A binder for this site on the transcriptional repressor DicA, from Oligella urethralis, faced a problem of mixed chemistry. Leucine, isoleucine and valine side chains lay among lysines, a glutamate and polar main-chain groups, so covering the greasy surface risked stripping water from atoms that needed hydrogen-bond partners. All structures and binding outcomes here were computed, and none was measured.

Target sequence: MYYLAMDTLSNRIKLKLEERGFKQVDLANATGVSTAAVNKWITGNTKNLKSENLIAISKFLDVSIQWLVTGKDNPIPIWPFKKVSTEDLNSLPPDALQDIEDFVLFKLSRLKSKD

Starting binder, a helical miniprotein of 72 residues: SEEDEEEEQEMNIRLALMYEQGMRRGRERGASKEARERFDRKMQSLLKQYDETKDESIIPLIYLLAKLEFAQ

Structure prediction before any mutation:
């Protein structure tokens, strides 16, 4: 199995625009630049791409900046806990896991009852 | 020059990555929504100031904020 590498920032922007069905004008509006500037970015001229443009592009296309720049999958972590890993949870006995689940359910029930 | 343009692009990429690392650390460390939004506003304000003025004295402030916010 091989990728035909789209190894450039420009190609990755273009790919995600097409994948999401967005036009260049949509990206121009999201970043606050002209469509001419966006066209330069997607055709290989990214030397004037500012940090705020990268941030806006990543938010608009829902991708990480790391992926835009390097092409490596670096998803934003969805694990909500600061000091607890999945390995920590897997090491707990079943009754402790049940207590944790009950507390999570309690917190969820409070959110639903309050709007 | 072409070399200056490449150096500026590299800096812009680095600053954007530092922003993303700080936002990611805030999520990983369980920072409140308010704290993460405050960091976002401060970082984007500094990034905008750098982009508008090219004042290199702003770069250390961006590094400091990105490295220390949400640090334990």

Each variant was built on the reference, the best design up to that point, and compared with it. Every swap was in the binder.

## Variant 1: positions 16 and 40

The pair p.Ala16Gly + p.Asp40Thr was predicted to impair binding severely. In the reference, Ala16 on the binder's first helix nestled against target Ser51, Leu54 and Ile65, while Asp40 on the second helix formed a salt bridge with target Lys59. The variant had no reliable placement on the target. Glycine removed a methyl group and tends to loosen helices, and threonine removed the charge, so either swap could have been responsible.

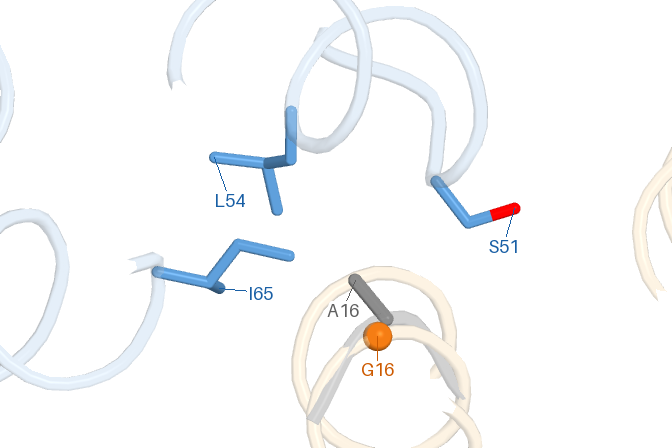
Close-up of p.Ala16Gly laid onto the reference pose by target Ser51, Leu54 and Ile65, with the old side chain gray, the new one orange and target residues blue. These views use one predicted model apiece and draw its polar contacts as dashes; the discussion ignores those that don't recur across predictions.

## Variant 2: position 44

Predicted binding was essentially unchanged by p.Gln44Phe, which was not kept. Gln44, on the binder's second helix, had only grazed target Ile55 and Lys59. Phenylalanine rested against target Glu52 and Ile55, and the binder shifted. An aromatic ring suits isoleucine better than it suits a carboxylate, so gain and cost may have cancelled.

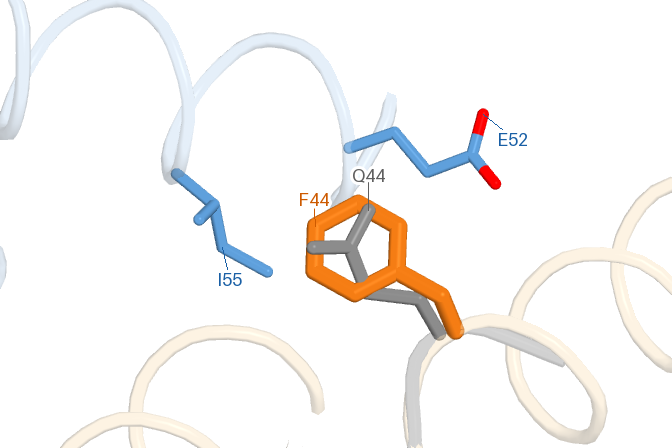
Close-up of p.Gln44Phe by target Glu52 and Ile55, with the old binder laid onto the new pose.

## Variant 3: positions 20 and 29

A large loss of binding was predicted for p.Glu20Ser + p.Arg29Gln. Glu20, on the binder's first helix, had lain against target Ser64 and Ile65 and hydrogen-bonded to the backbone of Ile65 and Gln66. Binder Arg29 had no consistent contact. The variant could not be docked with confidence, and suspicion fell mainly on serine, which was probably too short to reach those backbone groups.

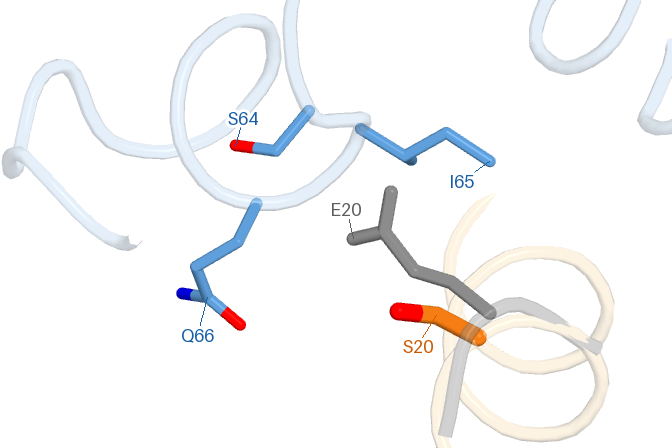
Close-up of p.Glu20Ser laid onto the reference pose, with target Ser64, Ile65 and Gln66.

## Variant 4: position 20

On its own, p.Glu20Met was predicted to impair binding greatly. No dependable complex emerged. Methionine has roughly the reach of glutamate but lacks its charged oxygens. Target Ile65 and Gln66 sat at the start of a helix, where backbone NH groups typically lack partners and welcome a negative charge. This single swap suggested that filling the space was insufficient without that polar pairing.

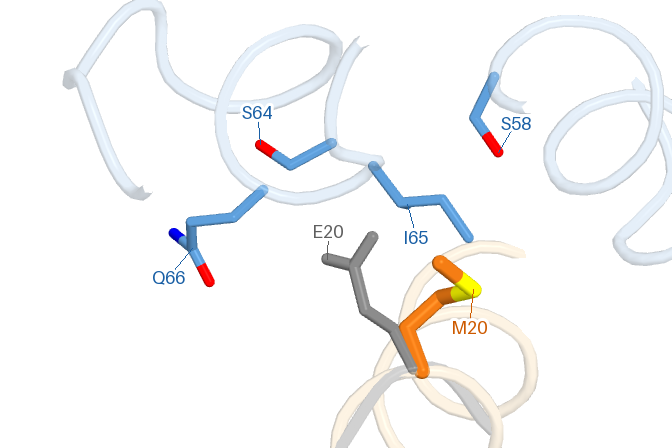
Close-up of p.Glu20Met laid onto the reference pose, with target Ser58, Ser64, Ile65 and Gln66.

## Variant 5: positions 20 and 24

With p.Glu20Leu + p.Arg24Ser, predicted binding fell sharply. The binder's position became uncertain. Leucine could not reproduce the hydrogen bonds from Glu20 to the target backbone, while serine shortened a first-helix side chain that had leaned on target Pro77. The loss of glutamate seemed explanation enough, although the second swap may have added to it.

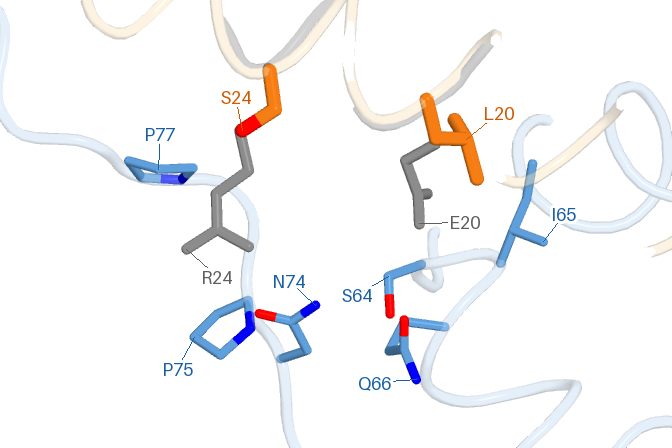
Close-up of p.Glu20Leu + p.Arg24Ser laid onto the reference pose, with target residues including Ser64, Ile65, Gln66 and Pro77.

## Variant 6: positions 20 and 47

The swaps p.Glu20Pro + p.Leu47Phe were predicted to weaken binding drastically. No credible pose was found. Proline removed the carboxylate and probably distorted the binder's first helix. On the second helix, Leu47 had touched target Ser51, where a larger ring might have been crowded, but its effect could not be separated from that of proline.

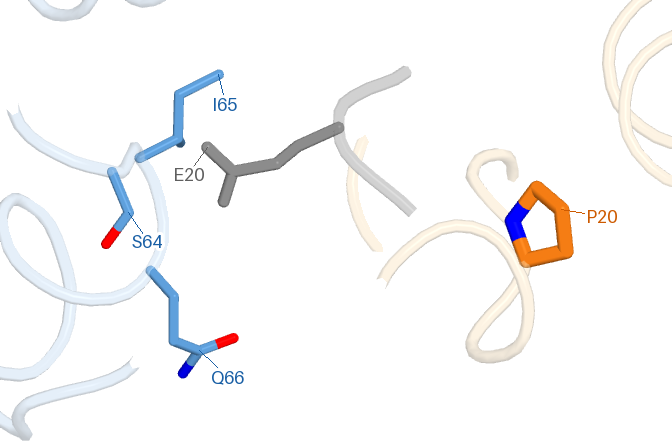
Close-up of p.Glu20Pro laid onto the reference pose, with target Ser64, Ile65 and Gln66.

## Variant 7: positions 20 and 30

For p.Glu20Asn + p.Gly30Asp, the prediction was much poorer binding. This variant also lacked a trustworthy pose. Asparagine can accept hydrogen bonds, but it is shorter than glutamate and neutral, so it may have served the backbone of target Ile65 and Gln66 poorly. Binder Gly30 had no stable target contact, though replacing a loop glycine could have strained the fold.

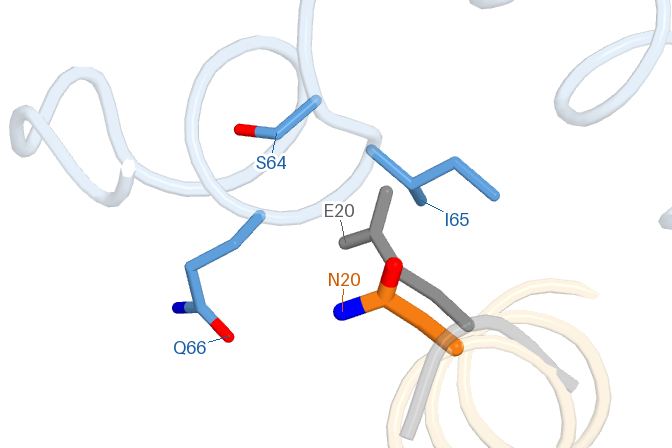
Close-up of p.Glu20Asn laid onto the reference pose, with target Ser64, Ile65 and Gln66.

## Variant 8: positions 12 and 17

Together, p.Asn12Val + p.Leu17Ile were predicted to impair binding heavily. Binder Asn12 had hydrogen-bonded to the backbone of target Leu49 and touched Lys50, while binder Leu17 lay against target Ile65 and Gln66. The variant's placement was unresolved. Both new side chains branch right beside the main chain, which may have suited the first helix or its fit poorly, and valine also gave up the side-chain hydrogen bond.

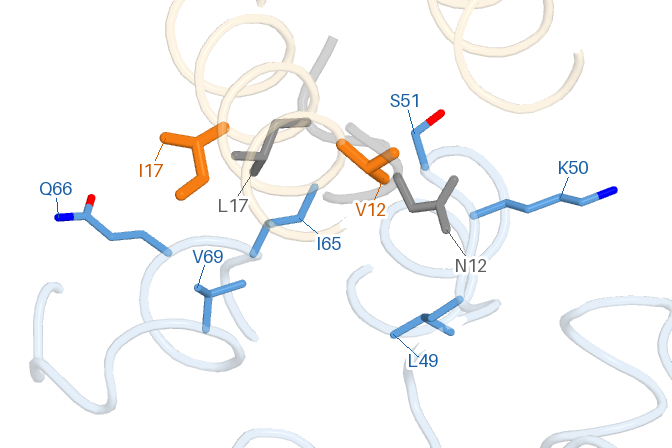
Close-up of p.Asn12Val + p.Leu17Ile, with target Leu49, Lys50, Ser51, Ile65, Gln66 and Val69.

## Variant 9: positions 2 and 12

Binding was predicted to suffer badly from p.Glu2Leu + p.Asn12Phe. Glu2, near the binder's tip, had only brushed target Lys47, and leucine removed a charge that may have attracted that lysine. Phenylalanine replaced the small amide beside target Leu49 and Lys50 with a bulky ring. Without a reliable model of the complex, neither swap could be singled out.

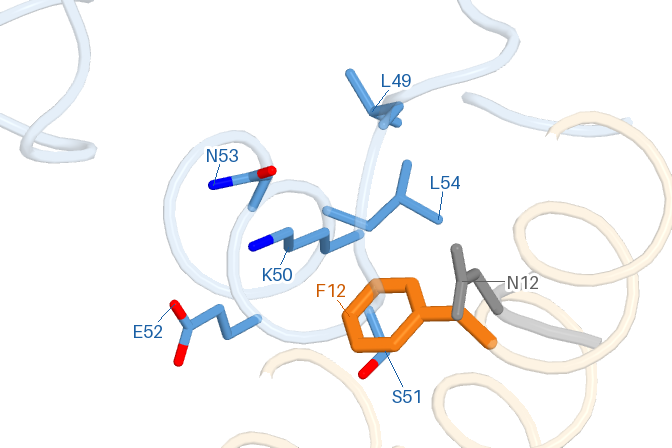
Close-up of p.Asn12Phe laid onto the reference pose, with target residues including Leu49, Lys50 and Ser51.

## Variant 10: positions 16 and 19

The combination p.Ala16Ile + p.Tyr19Phe brought a steep drop in predicted binding. It yielded no convincing pose. Isoleucine may have overfilled the space that binder Ala16 occupied among target Ser51, Leu54 and Ile65. Binder Tyr19 had contacted target Ile55 and hydrogen-bonded to Lys59, and phenylalanine kept the ring but lost the hydroxyl. The two glimpses of position 16 were consistent with an alanine-sized space, though neither isolated it.

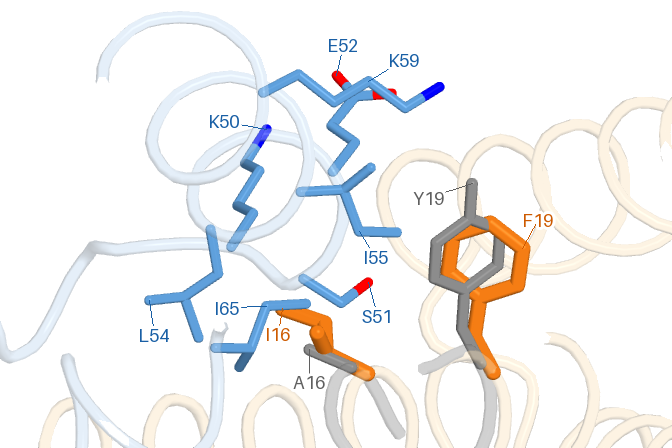
Close-up of p.Ala16Ile + p.Tyr19Phe laid onto the reference pose, with target residues including Ser51, Leu54, Ile55, Lys59 and Ile65.

## Variant 11: position 51

The single swap p.Asp51Ser was predicted to improve binding, and this variant became the reference. Asp51, on the binder's second helix, had rested against target Lys50 without a salt bridge. The new serine hydrogen-bonded to target Glu52. The likely benefit was that a neutral hydroxyl could partner a glutamate that aspartate would tend to repel.

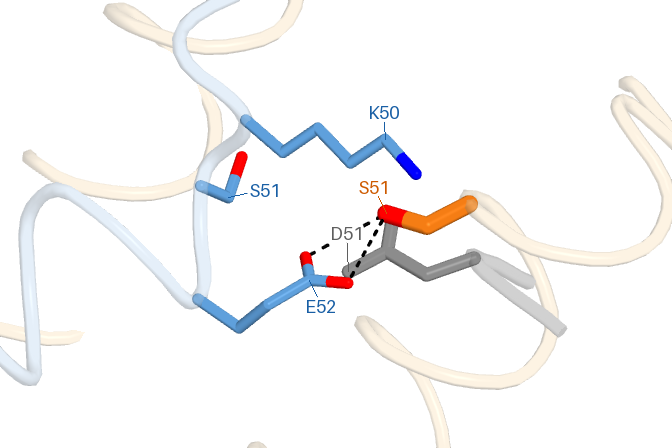
Close-up of p.Asp51Ser, with target Lys50, Ser51 and Glu52.

## Variant 12: positions 12 and 24

Adding p.Asn12Phe + p.Arg24Asn improved predicted binding, and both swaps were carried forward. In the reference, binder Asn12 touched target Lys50 and made a backbone hydrogen bond to target Ser51. Phenylalanine preserved both and also pressed against that serine, plausibly covering more surface. Binder position 24 stayed marginal, with arginine skimming target Ser64 and asparagine skimming Ile76.

Phe12 had also appeared in variant 9, so the ring alone could not explain both outcomes. Here the binder retained Glu2 and carried Asn24 and Ser51, and any of these differences could have mattered.

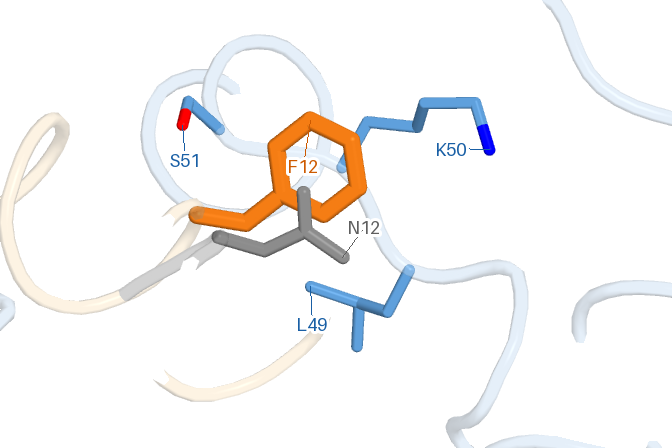
Close-up of p.Asn12Phe, with target Leu49, Lys50 and Ser51.

## Variant 13: position 25

No appreciable change in binding was predicted for p.Arg25Leu, and the reference stood. Neither side chain at this first-helix position held a lasting target contact, yet the pose moved. Binder Leu17 gained contact with target Ile78, and binder Met18 and Tyr63 with target Pro80, while binder Gln9 lost its hydrogen bond to the backbone of target Thr46. These changes may have offset one another.

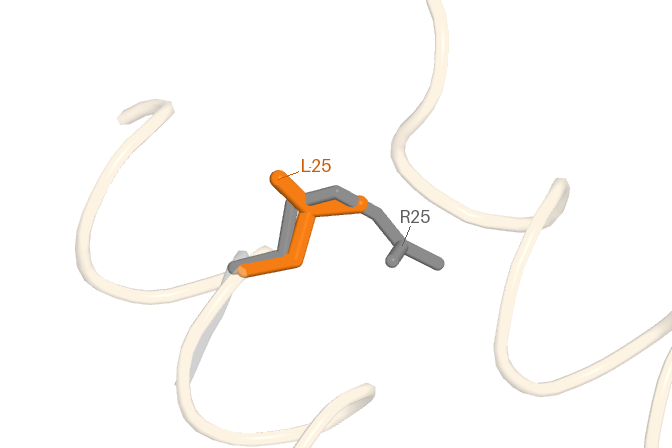
Close-up of p.Arg25Leu, with the old binder laid onto the new pose and no target residue near enough to draw.

## Variant 14: position 48

By itself, p.Lys48Tyr was predicted to impair binding severely. Lys48, on the binder's second helix, had made only glancing contact with target Glu52, yet the variant had no well-defined pose. Charges attract without close packing, so losing the lysine's positive charge, or accommodating a rigid ring, may have cost more than that faint contact suggested.

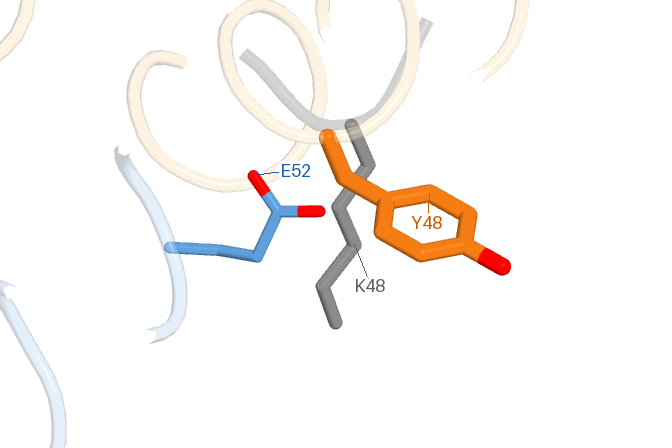
Close-up of p.Lys48Tyr laid onto the reference pose, with target Glu52.

## Variant 15: positions 47 and 48

The pair p.Leu47Ile + p.Lys48Tyr was predicted to impair binding and was dropped. The pose shifted, but binder Ile47 still met target Ser51, and binder Tyr48, like the lysine, scarcely reached target Glu52. The penalty was milder than with tyrosine alone, so isoleucine seemed to compensate partly, in a way the contacts did not explain.

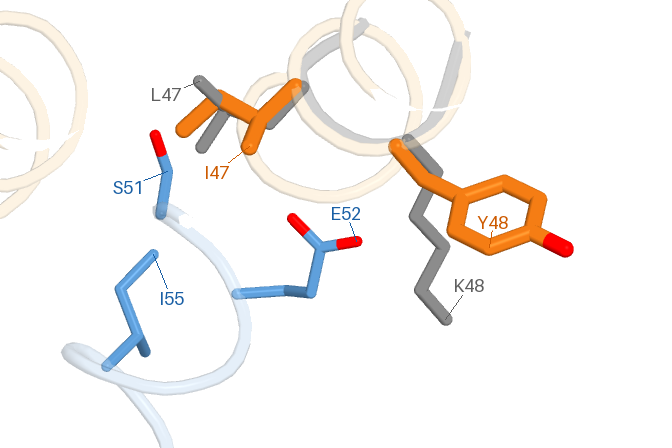
Close-up of p.Leu47Ile + p.Lys48Tyr by target Ser51, Glu52 and Ile55, with the old binder laid onto the new pose.

## Variant 16: positions 25 and 61

Better binding was predicted for p.Arg25Leu + p.Leu61Gln, and both swaps entered the reference. Neither position 25 on the binder's first helix nor position 61 on its third had a persistent target contact, before or after. Leu25 alone had made little difference on the same reference, which pointed to Gln61 or the combination. The contacts offered no mechanism, though an effect on the binder's own fold was possible.

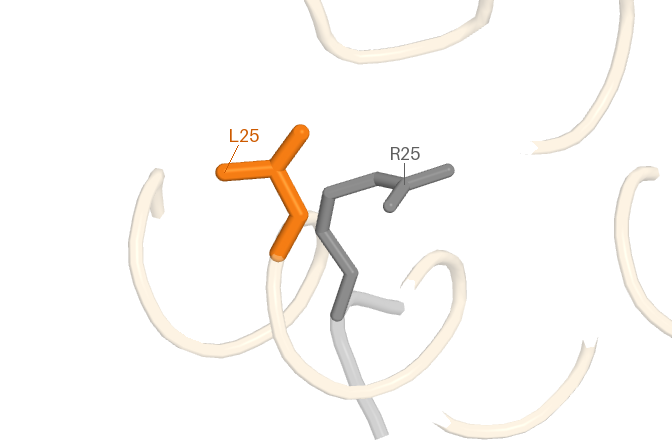
Close-up of p.Arg25Leu, with no target residue near enough to draw.

## The resulting binder

Variant 16 was the best design overall, carrying p.Asn12Phe + p.Arg24Asn + p.Arg25Leu + p.Asp51Ser + p.Leu61Gln. Its interface was modelled with confidence, and its predicted binding was far better than that of the starting binder.

Final sequence: SEEDEEEEQEMFIRLALMYEQGMNLGRERGASKEARERFDRKMQSLLKQYSETKDESIIPQIYLLAKLEFAQ

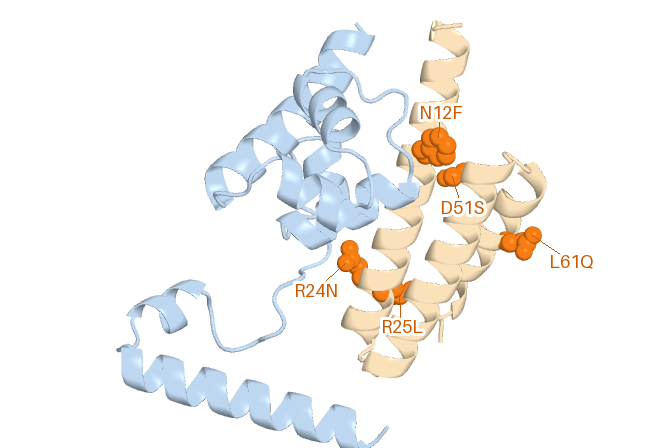
The whole final complex, with the target pale blue, the binder pale orange and side chains that differ from the start as orange spheres.

## What the target wanted

The predictions favored a first helix anchored by Glu20, whose carboxylate met the backbone of target Ile65 and Gln66. Every variant replacing it fared far worse, although only methionine was tested alone. Nearby, the binder presented a small Ala16 to target Ser51, Leu54 and Ile65, and hydrophobic Ile13, Leu17 and Tyr19 to target Val69, Ile65 and Ile55, respectively. Binder Phe12 covered target Lys50 and Ser51, though its benefit was never isolated.

Around this core, the models retained salt bridges from binder Glu5 to target Lys47 and from binder Asp40 to target Lys59, with binder Leu47 against target Ser51. Near target Glu52, they preferred a neutral hydrogen-bond donor to an acid at binder position 51, and lysine to tyrosine at position 48. The predictions argued most clearly against replacing Glu20 or putting tyrosine at 48. More tentatively, because those swaps came in pairs, they discouraged resizing Ala16 or introducing valine at 12 and isoleucine at 17.